Antibody Fv design against the trigger factor ribosome-binding bacterial domain-containing protein

Target sequence: MTHGATATKEILMAMTLKLNVTFPLSIVVSSETIKDFQEAREEARKILADEKAKGRLKGETKYRVELLAGDKTDEQCFEQIYRQGIRECIKKDLAKEIAGSESRVRVGDVKVAFEAREVPEVELSERWTKTV

Starting Fv, numbered sequentially along each chain: VH: QVQLTESGPGLVAPSQSLSITCTVSGFSLTDDAVHWVRQPPGKGLEWLVVILSDGSTYYNSALKSRLSISKDNSKSQVFLKMNSLQTDDTAMYYCARSNSMSYWGQGTTLTVSS VL: DIELTQSPATLSVTPGDSVSLSCRASQSVFFYLHWYQQKSHESPRLLIKYGALVMSGIPSRFSGSGSGTDFTLSINSVETEDFGMYFCQQSNSSSRTFGGGTKLEIK

Predicted complex (target, then binder):
């Protein structure tokens, strides 16, 4: 009758597994995309130069115009855009793919680090030729 | 200024082939991509194909077996060919410049009818 | 291929109304989503590049928002010249795709 009275039996509690995942990722941005992006940056600069158009900027449109028209390099702009997009995509989709009816998944702050890019010799040559 | 102009046969019988040309000015085909897009009467836009500045091509997967694209950089011309035409290939055919298709031609009508 | 689903298919409004048009992608296109206007018997015209950059010369009542899979085109106080078709298009993949379009028409 007293089998359940053993002093060593423990009440089972939910278990939380904490882990960190790190993996390499490569993104190739085509020359056509870079050229089209540079044209978009020029359009954004035209918008900021027009005081009426500038004054009407709000919300996400304002953020996008300010990023594109700003003083970042094309590379810095792509890094900011892809960092945000990758964080959103991983956080949304990873939790969705791993979660089951018997578990909950929380994705913490997703950290994205970019490695230094090797600048192609042709790109360096063109830059130095024009400035020198 | 950037301009694109499509030209083609207008009327073609079923089972024959389409050949249409996009003539461009205001930019070089070695500097930018050109797309073909079609629109059946009263319907939406359907992307067909792109030819990139370096000559690489990408096709609509549903139409890939029937499409080919080429260009002549020195003549500023892009050529679309489509085989085995059927009546549902009747559409307005456009060419468009750049990755985000910021410049469009006025289009050329293709009618596929016996 | 990345499917783009536009809703509603038709939007009937009175001039002066404010409206929102939806484009949903079957997978993330990051910011590579563009909006086009097509009036009757005209070629498409690029309105919004990269989700939110309204092109120069486009009226300020047009705006875009969204990233990833959900994008919105908004028109604040529709004018009579705004009636026509609106298409979204993604350039994230090499195989581009258009949405099915939203017809904006007078009520």
């Amino acid at each position: 009758m007293t089998h359940g009275a053993t002093a060593t039996k423990e009440i089972l509690m939910a278990m939380t597994l904490k882990l960190n995942v790190t993996f390499p990722l490569s993104i190739v941005v085509s020359s056509e995309t870079i050229k089209d992006f540079q044209e978009a940056r020029e359009e954004a600069r035209k918008i900021l130069a027009d005081e009426k158009a500038k004054g009407r900027l709000k919300g996400e449109t304002k953020y996008r115009v300010e990023l594109l028209a700003g003083d970042k390099t094309d590379e810095q702009c792509f890094e900011q855009i892809y960092r945000q997009g990758i964080r959103e995509c991983i956080k949304k989709d990873l939790a969705k793919e791993i979660a089951g009816s018997e578990s909950r998944v929380r994705v913490g702050d997703v950290k994205v680090a970019f490695e230094a890019r090797e600048v192609p010799e042709v790109e360096l040559s063109e830059r130095w030729t024009k400035t020198v | 200024q950037v301009q694109l102009t499509e030209s083609g046969p207008g009327l073609v019988a079923p089972s024959q082939s389409l050949s249409i040309t996009c003539t461009v000015s205001g930019f070089s085909l070695t500097d930018d991509a050109v797309h073909w897009v079609r629109q059946p009467p009263g319907k939406g836009l359907e992307w067909l194909v792109v030819i990139l500045s370096d000559g690489s091509t990408y096709y609509n997967s549903a139409l890939k077996s029937r499409l080919s694209i080429s260009k002549d950089n020195s003549k500023s011309q892009v050529f679309l060919k489509m085989n085995s035409l059927q009546t549902d290939d009747t559409a307005m055919y456009y060419c468009a410049r750049s990755n985000s298709m910021s410049y469009w031609g006025q289009g050329t009508t293709l009618t596929v009818s016996s | 291929d990345i499917e783009l689903t536009q809703s509603p298919a038709t939007l009937s409004v009175t001039p002066g109304d404010s409206v929102s048009l939806s484009c949903r992608a079957s997978q993330s296109v990051f910011f590579y989503l563009h909006w086009y206007q097509q009036k009757s018997h005209e070629s498409p015209r690029l309105l919004i590049k990269y989700g939110a950059l309204v092109m120069s010369g486009i009226p300020s009542r047009f705006s875009g928002s969204g990233s990833g899979t959900d994008f919105t085109l908004s028109i604040n106080s529709v004018e009579t010249e705004d009636f026509g078709m609106y298409f979204c298009q993604q350039s994230n993949s090499s195989s581009r795709t258009f949405g099915g379009g939203t017809k904006l028409e007078i009520k």

All structures and outcomes here come from computed predictions of the interface, and no affinity has been measured.

The first mutant, VL Y32G, is less likely to bind than the starting design, by the model. In CDR-L1, VL Tyr32 rests against target Thr33 and Tyr82 and hydrogen-bonds to the latter. Glycine keeps no steady contact, and VL Ala52 also loses target Glu60 and Thr61. Removing the ring probably leaves this patch uncovered. The starting design remains the template, the best design so far.

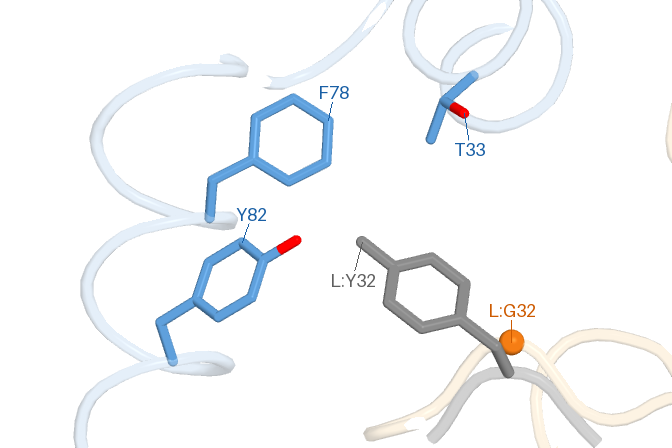
VL Y32G near target Thr33, Phe78 and Tyr82, with the old side chain gray, the new one orange and target residues blue. In every panel, a dashed line is a polar contact in that particular model; only those that persist from model to model count as bonds in the text.

For VH S98L + VL Y32F, the predicted effect is positive. VL Phe32 gives up the hydrogen bond and lies against target Phe78 and Tyr82, suggesting that the ring matters more than its hydroxyl. VH Leu98 in CDR-H3 only grazes the target, as the serine did. Either substitution could be responsible, and both enter the template.

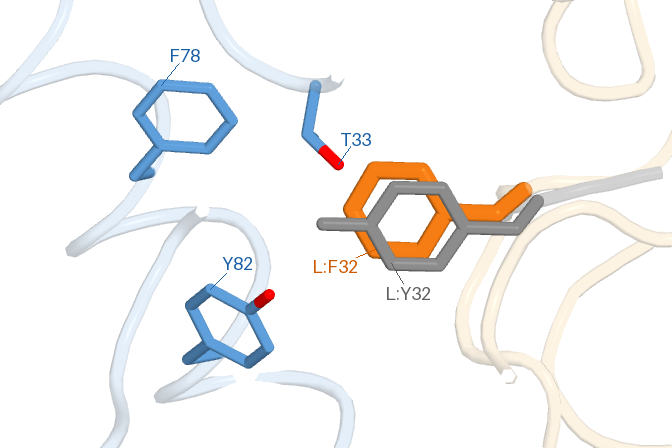
VL Y32F with target Thr33, Phe78 and Tyr82.

VL F30N + Y50R has a strongly negative predicted effect. In the template, VL Phe30 covers target Tyr82 and Gly85, while VL Tyr50 in CDR-L2 sits on Phe37 and Ala40 and hydrogen-bonds to Asp36. The model cannot place the mutant confidently, so its contacts are unknown. Putting polar groups on two largely nonpolar patches is a plausible cause. The template is retained.

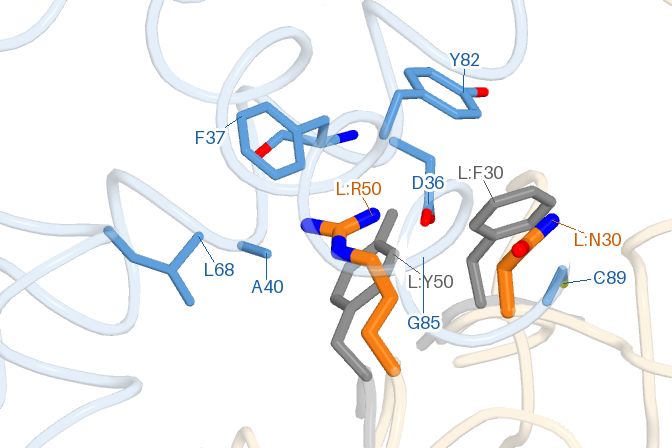
VL Y50R and F30N laid onto the template's pose, with target Asp36, Phe37, Ala40, Tyr82 and Gly85.

VH N99D leaves the prediction about the same. The asparagine touches target Glu32 and Asp36. Aspartate keeps the Asp36 contact but brings a like charge near Glu32, a cost perhaps offset by new contacts such as VH Leu98 against target Glu39. It is not adopted.

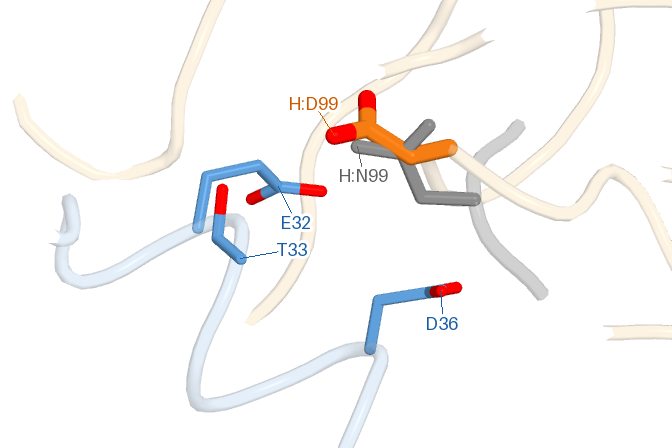
VH N99D with target Glu32, Thr33 and Asp36.

By the model, VH S100P + VL F30L is far less likely to bind. VH Ser100 hydrogen-bonds to target Asp36 through both backbone and side chain, whereas proline, which has no backbone NH, merely leans on Asp36 and Glu39. VL Leu30 still covers target Tyr82 and Gly85 and adds Ile81, but VL Phe32 loses Tyr82. Either change could do the damage, and neither is kept.

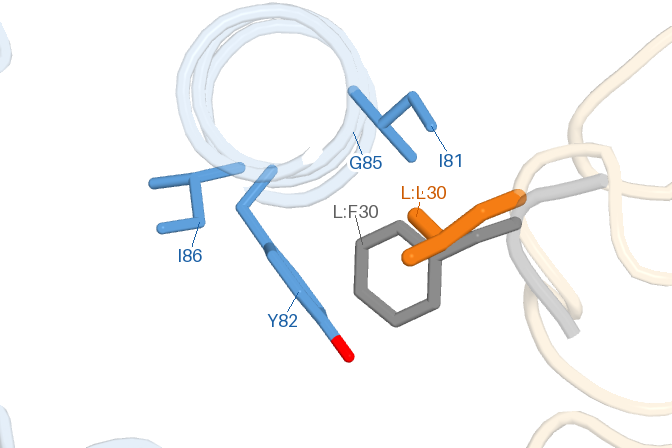
VL F30L with target Ile81, Tyr82, Gly85 and Ile86.

The predicted effect of VH S100A is positive. Alanine loses the side-chain hydrogen bond to target Asp36, keeps the backbone one, and settles against Glu39 and Ala40. Next door, VH Asn99 gains a hydrogen bond to Glu39. A small nonpolar group with an intact backbone NH seems to suit this spot, and VH Ala100 joins the template.

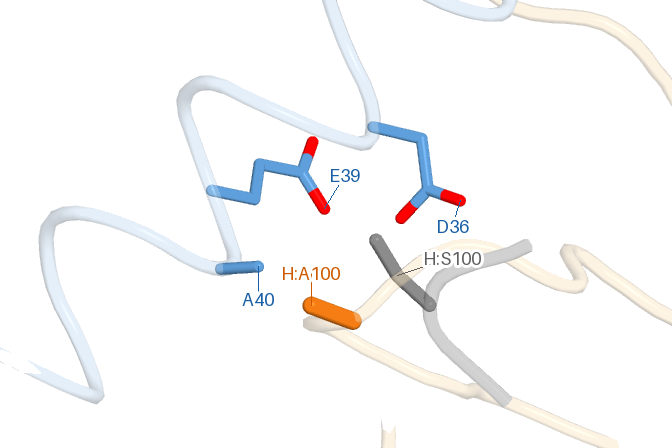
VH S100A with target Asp36, Glu39 and Ala40.

With VL S56N, the predicted effect is negative and large. The CDR-L2 serine hydrogen-bonds to target Glu43, which asparagine hardly reaches. VH Asn99 and Ala100 also lose their contacts with target Glu39. The short hydroxyl may help hold the whole Fv in position, and the template keeps it.

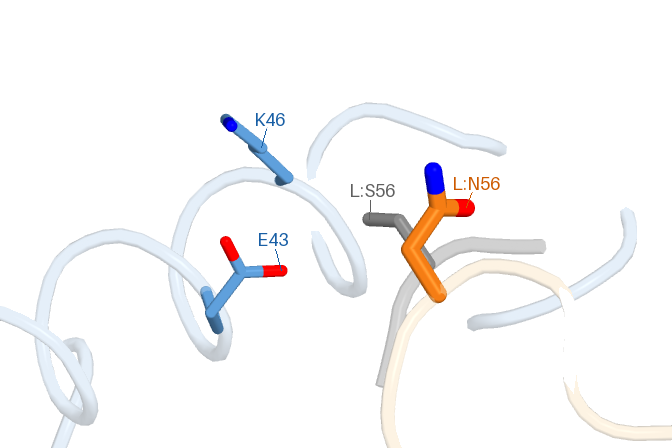
VL S56N with target Glu43 and Lys46.

VL A52E + R96N is much less likely to bind, by the model. VL Ala52 in CDR-L2 touches target Arg64. Glutamate forms a salt bridge with that arginine but also sits near the like-charged Glu60. In CDR-L3, VL Arg96 has a salt bridge to target Glu32, while asparagine makes no lasting contact. Repulsion, the lost bridge or both may outweigh the new pairing, and the template stands.

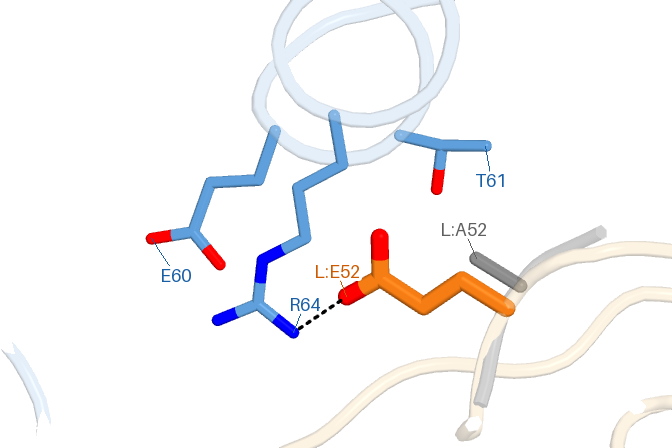
VL A52E with target Glu60, Thr61 and Arg64.

VH M101K + VL L53I has a positive predicted effect. In CDR-H3, lysine preserves methionine's packing and backbone hydrogen bond with target Glu39 and adds a salt bridge to Glu42. In CDR-L2, the branched isoleucine keeps target Ala44 and Leu68 and trades Ala40 for Glu43, Arg64 and Val65. Both the charge pairing and the broader packing could help, and the pair is carried forward.

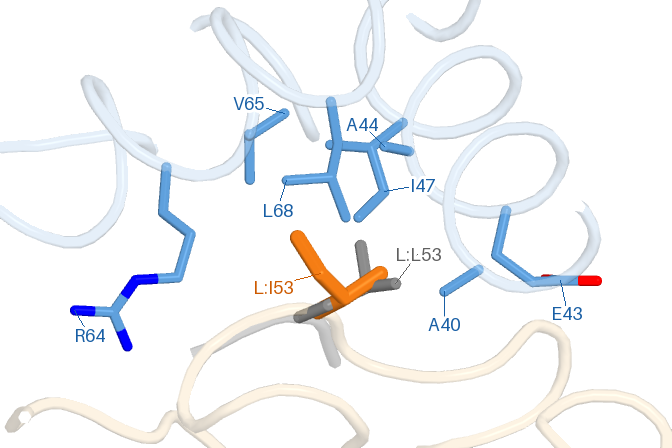
VL L53I with target Ala40, Glu43, Ala44, Arg64, Val65 and Leu68.

The model finds VL A52W + S56A less likely to bind. VL Ala52 now touches target Thr61 and Arg64, but tryptophan contacts only Arg64, and VL Phe31 and Phe32 lose some of their packing. VL Ala56 retains the backbone hydrogen bond to target Glu43 without the side-chain one. Excess bulk or the missing hydroxyl could explain the result. The template is unchanged.

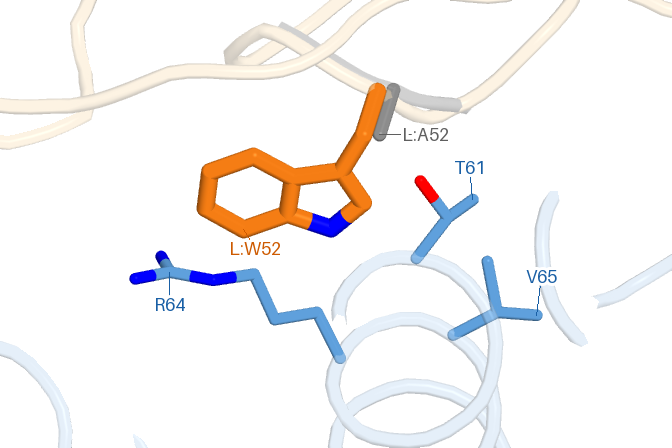
VL A52W with target Thr61, Arg64 and Val65.

For VH D54E + VL A52V, the predicted effect is neutral. Neither acid at VH 54, in CDR-H2, makes steady contact with the target. Valine touches target Thr61 and Arg64 just as alanine does, so a little extra bulk appears tolerable. Neither substitution is taken up.

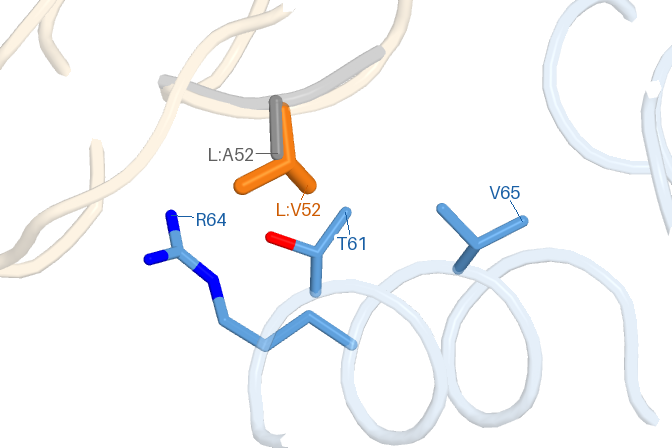
VL A52V with target Thr61, Arg64 and Val65.

VH K101R + VL F31Y is about as likely to bind as the template, by the model. Arginine holds on to target Glu39 but lacks lysine's salt bridge to Glu42. In CDR-L1, tyrosine keeps phenylalanine's packing on target Arg64, Ile81 and Gln84 and adds a hydrogen bond to Gln84. The loss and gain may cancel, or both may be minor. The template stays.

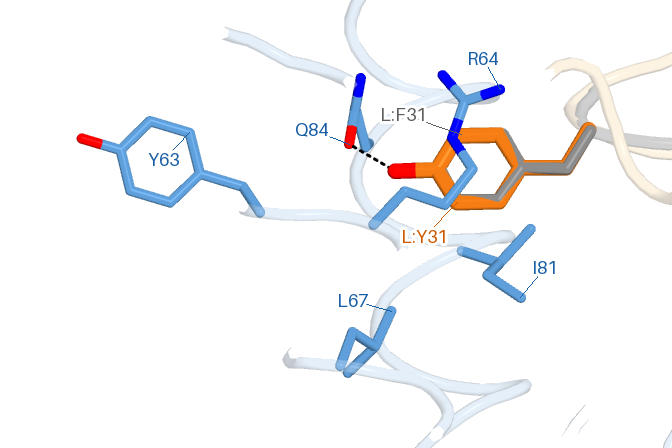
VL F31Y with target Arg64, Ile81 and Gln84.

The predicted effect of VH N99K + A100K is negative. The original residues lie against target Asp36, Glu39 and Ala40. The lysines form salt bridges to Glu39 and Glu43, but also approach target Lys35 and Lys46. The backbone bond from VH 100 to Asp36 disappears, as do the bonds from VH Arg97 and Lys101 to Glu39. The new charges seem to displace existing interactions while adding repulsion, and they are dropped.

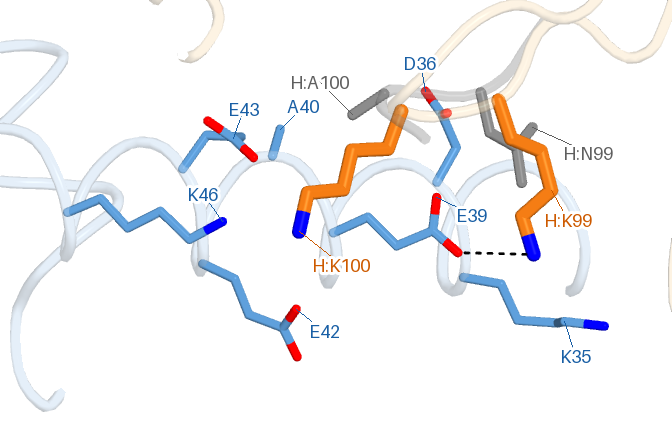
VH A100K and N99K with target Lys35, Asp36, Glu39, Glu43 and Lys46.

VH D31E + VL Y50F makes little predicted difference. In CDR-H1, either acid bonds to target Lys35 through the backbone. VL Phe50 loses tyrosine's hydrogen bonds to target Asp36 and the Phe37 backbone, yet still packs on Asp36, Phe37 and Ala40, suggesting that the ring does most of the work. The template is kept.

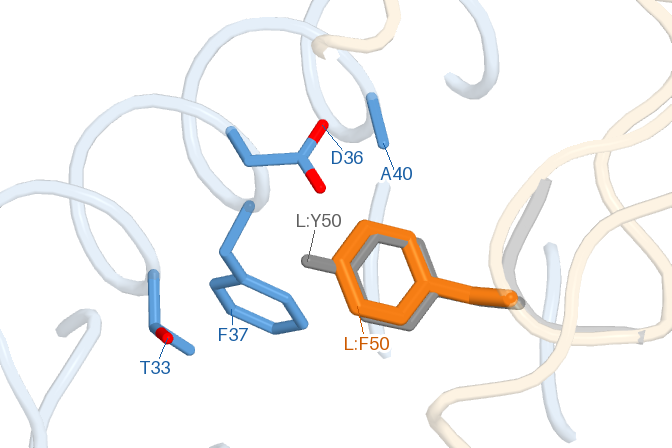
VL Y50F with target Thr33, Asp36, Phe37 and Ala40.

The best design carries VH S98L + S100A + M101K and VL Y32F + L53I. It has a confidently predicted interface and, by the model, is far more likely to bind than the starting Fv.

Final sequence: VH: QVQLTESGPGLVAPSQSLSITCTVSGFSLTDDAVHWVRQPPGKGLEWLVVILSDGSTYYNSALKSRLSISKDNSKSQVFLKMNSLQTDDTAMYYCARLNAKSYWGQGTTLTVSS VL: DIELTQSPATLSVTPGDSVSLSCRASQSVFFFLHWYQQKSHESPRLLIKYGAIVMSGIPSRFSGSGSGTDFTLSINSVETEDFGMYFCQQSNSSSRTFGGGTKLEIK

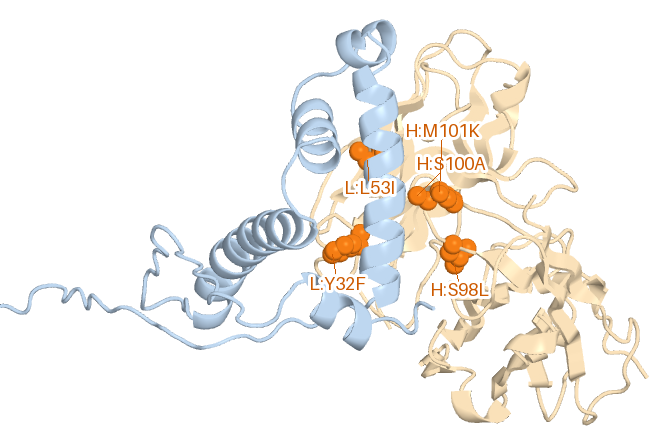
The final complex, with the target pale blue, the Fv pale orange and side chains that differ from the start as orange spheres.

The predictions favor aromatic rings at VL 30, 31 and 32 over the target surface around Phe78, Ile81, Tyr82 and Gly85, and at VL 50 over Phe37 and Ala40. Hydroxyls on the rings at VL 31, 32 and 50 appear optional. CDR-L2 fares best with a small residue at VL 52, a branched hydrophobe at VL 53, and serine at VL 56 bonding to target Glu43.

Along the target's acidic helix, the favored design has a small VH 100 whose backbone bonds to Asp36. It also pairs VL Lys49 with target Asp36, VH Arg97 with Glu39, and VH Lys101 with Glu42, though arginine at VH 101 appears tolerated.

The clearest things to avoid are glycine at VL 32 and asparagine at VL 56. Paired substitutions also argue, less directly, against replacing VL Phe30 or Arg96, arginine at VL 50, tryptophan or glutamate at VL 52, proline at VH 100, and lysines at VH 99 and 100. Acidic and basic residues lie close together on this target, so the model tends to disfavor a new salt bridge that comes with a like-charged neighbor.